# Mutating a minibinder against ribosomal protein uS8

The target was uS8 from the Microgenomates group, an RNA-binding protein of the small ribosomal subunit.

Target sequence: MITDPIADMLSQIKNAFLVKRATLTIPHSKLKEKIIEVLIEEGYLQNLKLKEEGKKKFLEIYLKYLEDGTPAVTDIKRVSKSSLRRYTSKKMFEIDSSLGISILTTSKGVLSDSKAKKLGVGGEIICRVY

The site spanned helices, strands and loops, mainly around target residues 40–44, 64–77, 92–101 and 114–118. The binder was a 90-residue helical miniprotein.

Starting sequence: MIEEILEEARKFAERNEDYDEAIVARMLLRYAYLFTKKKGKEEYFKEVIYRLAKEAYEEGLLSEPLPKEELEEFLEKYIEARREAEEERQ

The two are predicted to dock like this:
Amino acid sequence: MITDPIADMLSQIKNAFLVKRATLTIPHSKLKEKIIEVLIEEGYLQNLKLKEEGKKKFLEIYLKYLEDGTPAVTDIKRVSKSSLRRYTSKKMFEIDSSLGISILTTSKGVLSDSKAKKLGVGGEIICRVY
Amino acid sequence: MIEEILEEARKFAERNEDYDEAIVARMLLRYAYLFTKKKGKEEYFKEVIYRLAKEAYEEGLLSEPLPKEELEEFLEKYIEARREAEEERQ
């Protein structure tokens, strides 16, 4: 069995929303950190803090809820084998890009699909969020 | 509801000097859908979006007004896609 730390993180985030937690703390990795930063930029998560306990680093993720308590995330789906190399012209009203975002690993870092299009880079899809 | 959603977009714009308007548009769509669904007022989602888009444009949060005719068809598809995604989650 091959472990997937990103899938684990995404499941932990989904579970944390289901039970209405304010925060979630997980072991640090640069990739996790970058994914969370995109989610914050897109308004799905509230904030991120780096915590150190001795030589170990952790990410403290602050979940985002609307004023009435509704989670800002409806779902997160781990994408295992997709390459998003073809980008359509981005308009605010295209269904796929308006429903949610794809987060990609690219030569210029971890980016949302809209930012990757702006920078003219392609990459591998990590997950979709809506 | 309208003012609450606009306030979230204003906070985003204040934190991000050169923000991407596509992010704001997605936030308005997402928050309007979630808020109207929570209140049991899904039938008002389109009206809420029309008002949000107008006010966001007037405040300068969006640089272009939204054409109503093209938006109507888009919003019908958006609602359907949202419902399908929510059913799969359950």

All structures and binding outcomes here were computed, not measured. Each variant was compared with the parent sequence, meaning the best design up to that point.

## L29N

The starting design had no reliable placement on the target, so Leu29, in binder helix 2, had no assignable partners. With asparagine there, predicted binding was about the same. The placement stayed uncertain, and leucine was retained.

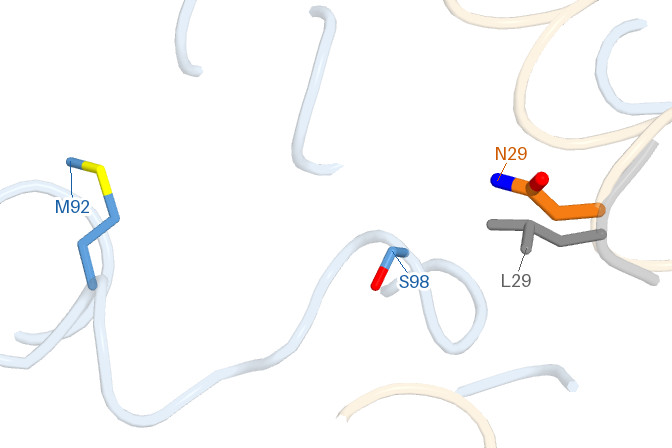
L29N near target Met92 and Ser98, with the old side chain gray, the new one orange and target residues blue. Dashes in these pictures mark polar contacts in a single prediction; the text counts only contacts that most of the models share.

## A85I

Ala85, in binder helix 4, likewise had no defined contacts. The isoleucine variant was predicted to bind better and became the parent sequence. The binder now settled on the target, with Ile85 against target Leu99 and Tyr130. The larger, branched side chain probably covered a hydrophobic patch that a methyl group could not reach.

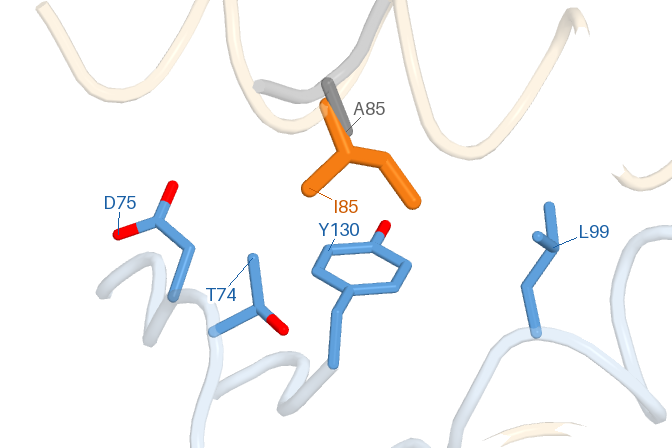
A85I with target Thr74, Asp75, Leu99 and Tyr130.

## Y31F and K77E

Binder Tyr31, in helix 2, hydrogen-bonded to the backbone of target Gly43 and rested on target Leu66, while Lys77, in helix 4, lay against target Ile95. Mutating both left predicted binding essentially unchanged, and neither mutation was kept. Phe31 preserved the packing without the hydrogen bond, and binder Glu77 and Glu73 formed salt bridges with target Lys91. Gains and losses may have cancelled.

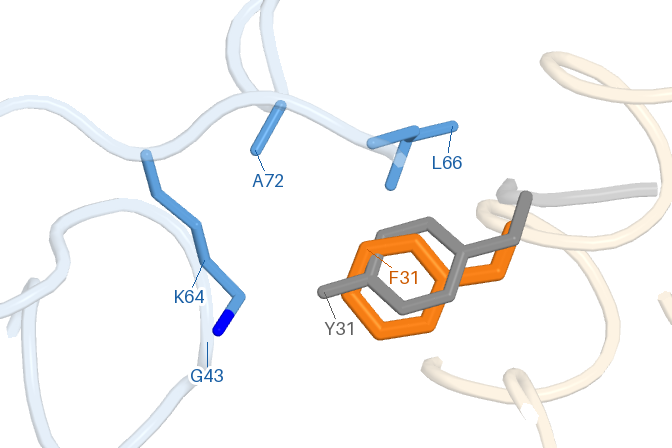
Y31F with target Gly43, Lys64, Leu66 and Ala72.

## M27F and F74Y

Met27, in binder helix 2, only grazed target Glu42 and Gly43; Phe74, in helix 4, packed against target Ile95 and Ser98. This variant was predicted to bind worse and was dropped. Phe27 lay against target Glu42, and Tyr74 kept its Ile95 contact while hydrogen-bonding to Ser98. These contacts did not explain the decline.

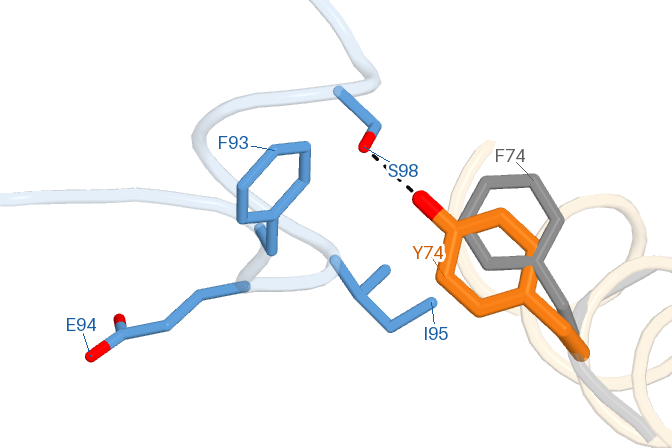
F74Y with target Phe93, Glu94, Ile95 and Ser98.

## Y31F and Y78E

Y31F again removed the hydroxyl from the binder residue touching target Gly43 and Leu66, while Y78E replaced a helix 4 ring lying on target Ser98 and Leu99. The pair was predicted to bind far worse and was discarded. No reliable binding mode remained. Since Phe31 had been tolerated earlier, the likelier cause was a carboxylate facing the target's leucine, although Y78E was never tested alone.

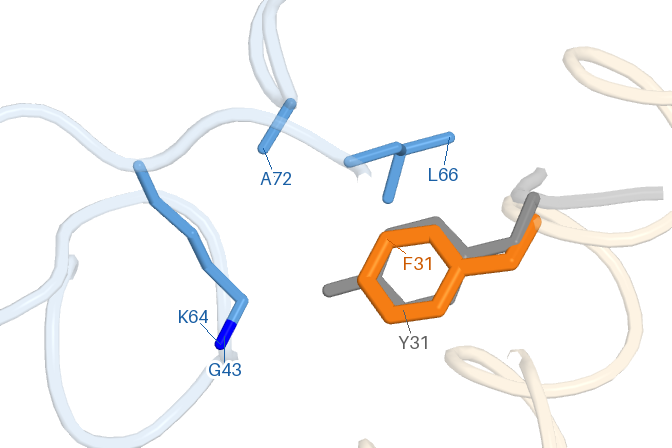
Y31F with target Gly43, Lys64, Leu66 and Ala72.

## R30Y and Y31M

Arg30, in binder helix 2, hydrogen-bonded to the backbone of target Glu42, Gly43 and Ala72, and both bonded to and leaned on target Tyr44. Its neighbor Tyr31 contacted target Gly43 and Leu66. With both replaced, the binder was predicted to bind much worse, so the parent sequence stood. The placement became uncertain again. Tyrosine could hardly reproduce arginine's spread of hydrogen-bond donors, but the loss of the Tyr31 ring may also have contributed.

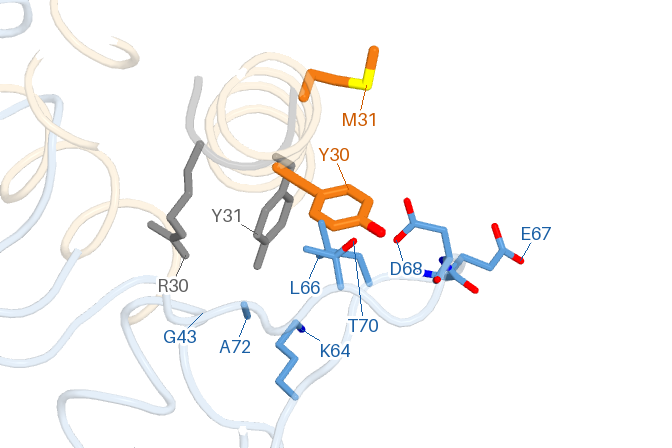
R30Y and Y31M laid onto the earlier design's pose, with target Gly43, Lys64, Leu66 and Ala72.

## R89Y

Arg89, near the binder's C terminus, hydrogen-bonded to the backbone of target Thr74 and packed against Thr74 and Asp75. The tyrosine variant was predicted to bind worse and was set aside. Tyr89 touched only Asp75, and binder Arg30 and Arg82 lost hydrogen bonds to target Tyr44 and the Leu99 backbone, respectively. A flexible, positive side chain apparently suited this polar spot better than a ring.

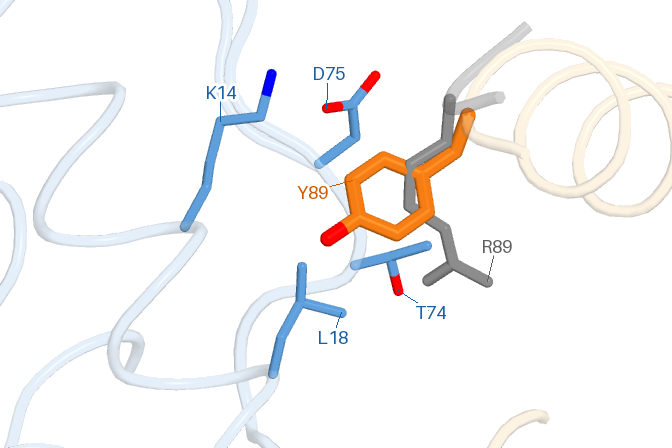
R89Y with target Lys14, Leu18, Thr74 and Asp75.

## F35Y

Phe35, in binder helix 2, sat against target Leu66 and Asp68. With tyrosine, the design was predicted to bind better, and the mutation was carried forward. The ring kept both contacts and added a hydrogen bond to the backbone of target Glu67, plausibly gaining a polar partner at no cost in packing.

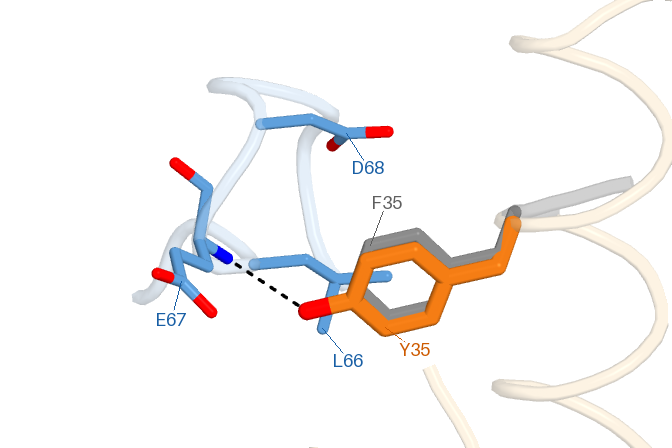
F35Y with target Leu66, Glu67 and Asp68.

## A25M

Ala25, in binder helix 2, had no consistent contact with the target. The methionine variant was predicted to bind worse, so alanine stayed. Met25 reached target Met92, but binder Ile23 moved from target Glu41 and Glu42 to Ser114, and binder Arg26 and Leu34 picked up target Gly100 and Ala72. The extra bulk may have shifted the helix unfavorably.

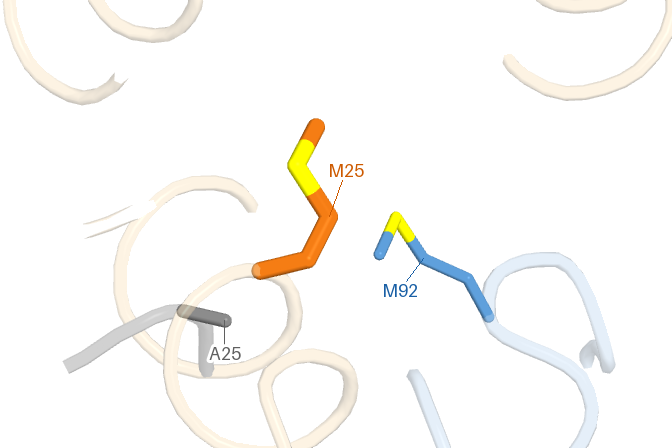
A25M with target Met92.

## E21D and M27I

In binder helix 2, Glu21 had no lasting partner and Met27 merely brushed target Glu41, Glu42 and Gly43. The double mutant was predicted to bind better and became the parent sequence. Asp21 lay against target Met92, while Ile27 made no persistent contact. Binder Phe12 reached target Glu42 and binder Asp18 engaged target Lys118, although binder Ile23 left target Glu41 and Glu42, and Arg30 lost its bond to target Tyr44. The benefit may have come from reseating the binder, and neither mutation could be credited alone.

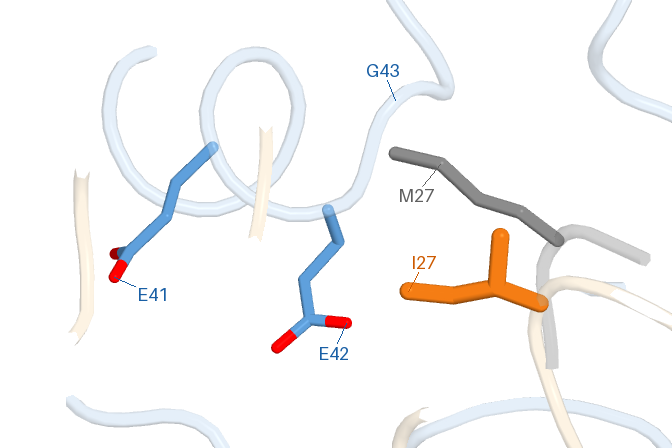
M27I with target Glu41, Glu42 and Gly43.

## E64F and F74T

Glu64, in a binder loop, lightly touched target Met92, and binder Phe74 now covered target Phe93, Glu94 and Ile95. This combination was predicted to bind worse and was not kept. Phe64 found no regular partner, and Thr74 of the binder reached only target Phe93. Reduced coverage of this hydrophobic stretch was a plausible cause, though the two effects were not separated.

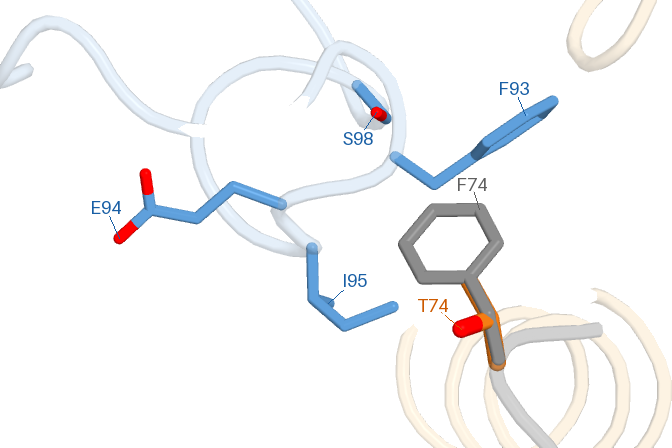
F74T with target Phe93, Glu94, Ile95 and Ser98.

## F74H

Here binder Phe74, lying across target Phe93, Glu94 and Ile95, was mutated alone. The histidine variant was predicted to bind about as well as the parent sequence, which was retained. His74 packed against Phe93 and Ile95 and hydrogen-bonded to target Ser98. A more polar ring was evidently acceptable, but its hydrogen bond brought no net gain.

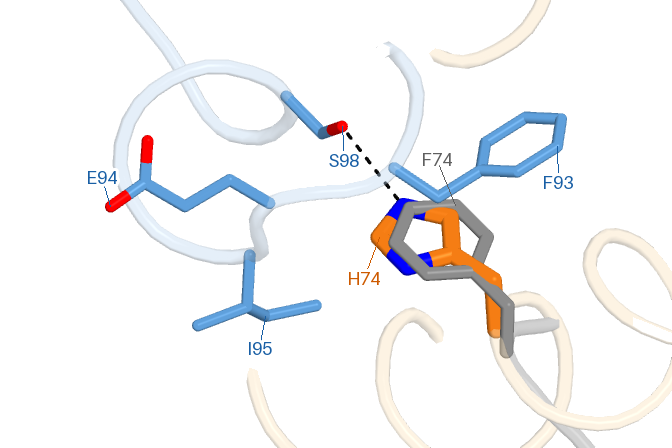
F74H with target Phe93, Glu94, Ile95 and Ser98.

## E8L and R89K

Glu8, in binder helix 1, formed a salt bridge with target Lys64, and binder Arg89 contacted target Thr74 and Asp75. Together, these mutations gave a design predicted to bind far worse, and both were dropped. Leu8 scarcely reached Lys64, which also lost a hydrogen bond from binder Tyr31. Lys89 kept the backbone bond to target Thr74 but packed only against Asp75. The broken salt bridge was the more obvious suspect, though lysine may have added to the cost.

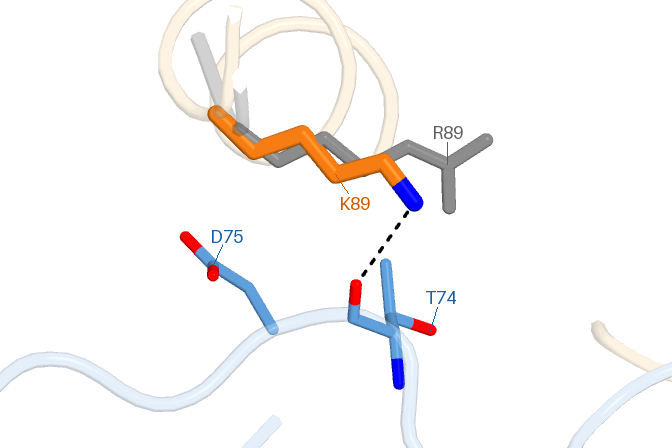
R89K with target Thr74 and Asp75.

## L34R and F74Y

Leu34, in binder helix 2, nestled against target Leu66, Thr70 and Ala72, while binder Phe74 covered target Phe93, Glu94 and Ile95. The variant was predicted to bind much worse and was abandoned. Arg34 hydrogen-bonded to target Thr74 and the backbone of Pro71 and Ala72, but gave up Leu66 and Thr70. Tyr74 again bonded to target Ser98. The new polar contacts probably did not repay the lost packing, although either mutation could have been responsible.

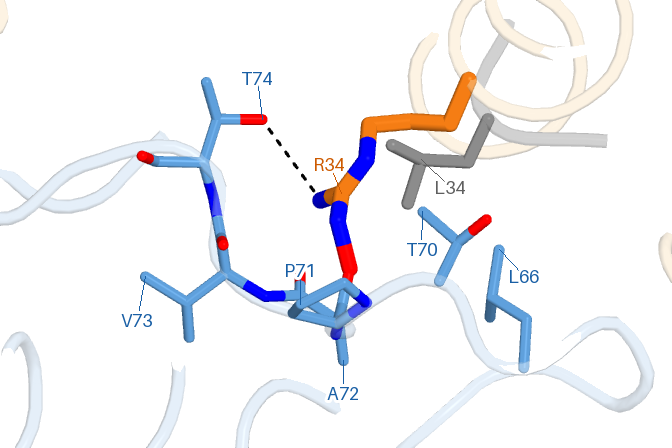
L34R with target Leu66, Thr70, Pro71, Ala72 and Thr74.

## E8D

This mutation shortened binder Glu8, the salt-bridge partner of target Lys64, by one methylene. The variant was predicted to bind worse, so glutamate remained. Asp8 kept the bridge, but binder Asp18 lost its packing against target Lys118, Arg30 its bond to target Gly43, and Lys38 its contact with target Asp68. Reach seemed to matter as well as charge, perhaps because the shorter side chain pulled the binder out of position.

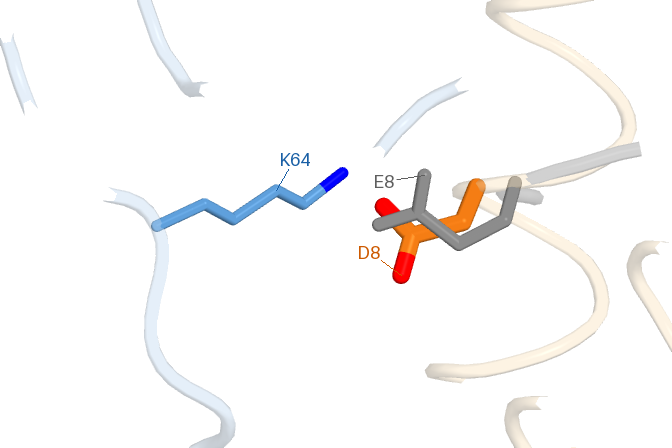
E8D with target Lys64.

## K77F and Y78R

In binder helix 4, Lys77 rested on target Ile95, and Tyr78 on target Ser98 and Leu99. Replacing both produced a variant predicted to bind far worse, and it was discarded. It had no dependable placement on the target. As with Y78E, a charged residue had replaced the ring, suggesting that Leu99 needed a largely nonpolar partner, though a role for Phe77 could not be excluded.

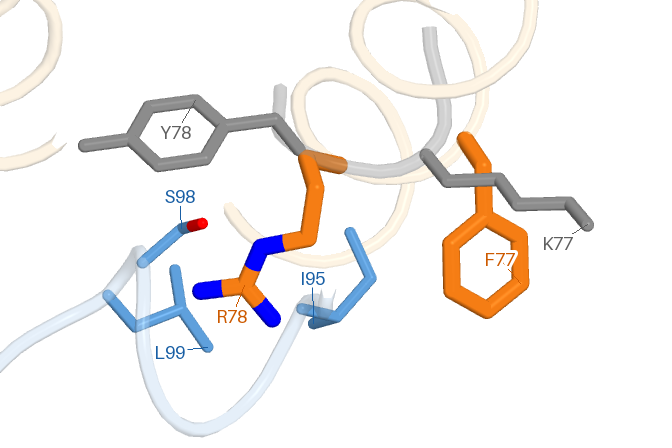
K77F and Y78R laid onto the earlier design's pose, with target Ile95, Ser98 and Leu99.

## N16T and I23E

Asn16, in a binder loop, hydrogen-bonded to target Glu41 and Lys115, and Ile23, in helix 2, packed against target Ser114. The variant was predicted to bind better, and both mutations entered the parent sequence. Thr16 kept the Glu41 bond, while Glu23 hydrogen-bonded to Ser114 and formed a salt bridge with target Lys118. Binder Arg15 also gained a bond to the backbone of target Ile40. An acid plausibly suited this polar, lysine-bearing helix despite nearby target Glu42, but its contribution was not isolated.

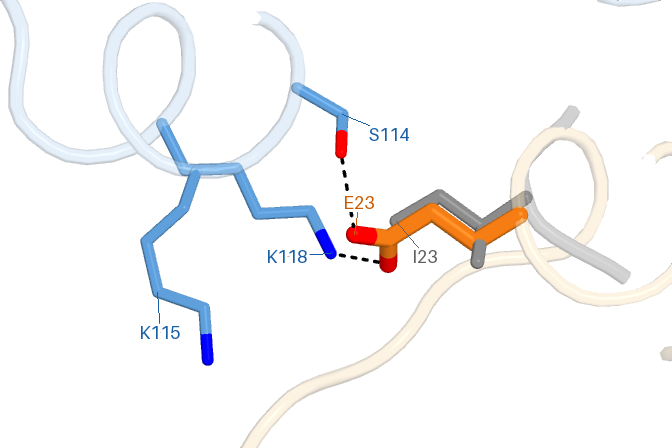
I23E with target Ser114, Lys115 and Lys118.

## E23I and F74Y

Binder Glu23, engaged with target Ser114 and Lys118, reverted to isoleucine, and tyrosine replaced binder Phe74, which lay across target Phe93, Glu94, Ile95 and Ser98. The result was predicted to bind far worse and was not adopted. Ile23 kept only the packing against Ser114, while Tyr74 bonded to Ser98 and left Glu94. The lost salt bridge offered one explanation, but every variant carrying F74Y had declined, so the tyrosine remained suspect too.

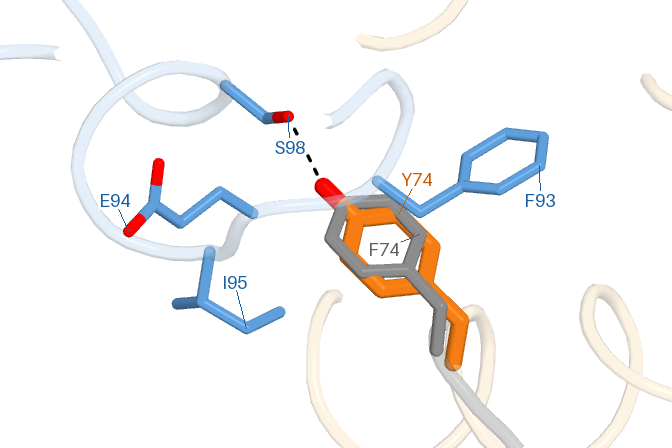
F74Y with target Phe93, Glu94, Ile95 and Ser98.

## The best design

The best design carried N16T, E21D, I23E, M27I, F35Y and A85I. It had a confidently modelled interface and was predicted to bind far better than the starting design.

Final sequence: MIEEILEEARKFAERTEDYDDAEVARILLRYAYLYTKKKGKEEYFKEVIYRLAKEAYEEGLLSEPLPKEELEEFLEKYIEARREIEEERQ

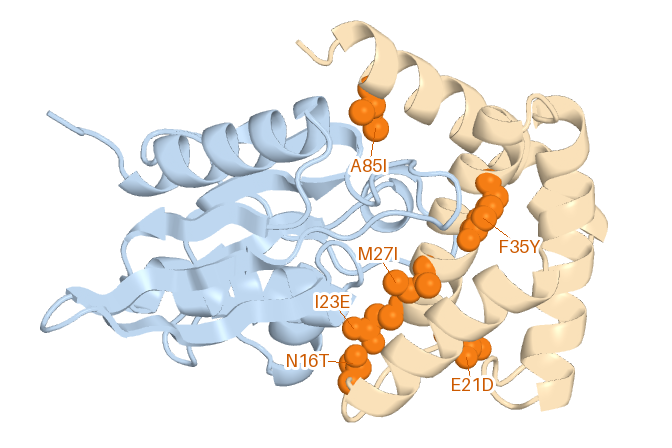
The final complex, with the target pale blue, the binder pale orange and side chains that differ from the start as orange spheres.

## What the predictions favored against uS8

The predictions favored hydrophobic coverage from binder helix 4: isoleucine at 85 against target Leu99 and Tyr130, tyrosine at 78 over Leu99, and phenylalanine or histidine at 74 across target Phe93 and Ile95. On helix 2, binder Tyr31, Leu34 and Tyr35 surrounded target Leu66. Tyrosine was preferred at 35, although its bond to target Glu67 was absent from the final model.

Around this packing, the favored designs used long, charged side chains. Binder Arg30 bonded to target Tyr44 and the Glu42 backbone, and binder Arg89 to the backbone of target Thr74. Glutamates at binder positions 8 and 23 paired with target Lys64 and Lys118.

The predictions argued against methionine at binder position 25, a shorter acid at 8 and tyrosine at 89. On evidence from paired mutations only, they also disfavored charge at 34 or 78, threonine or tyrosine at 74, and replacing Arg30 and Tyr31 together. An added hydrogen bond did not reliably improve predicted binding, particularly where existing packing was lost.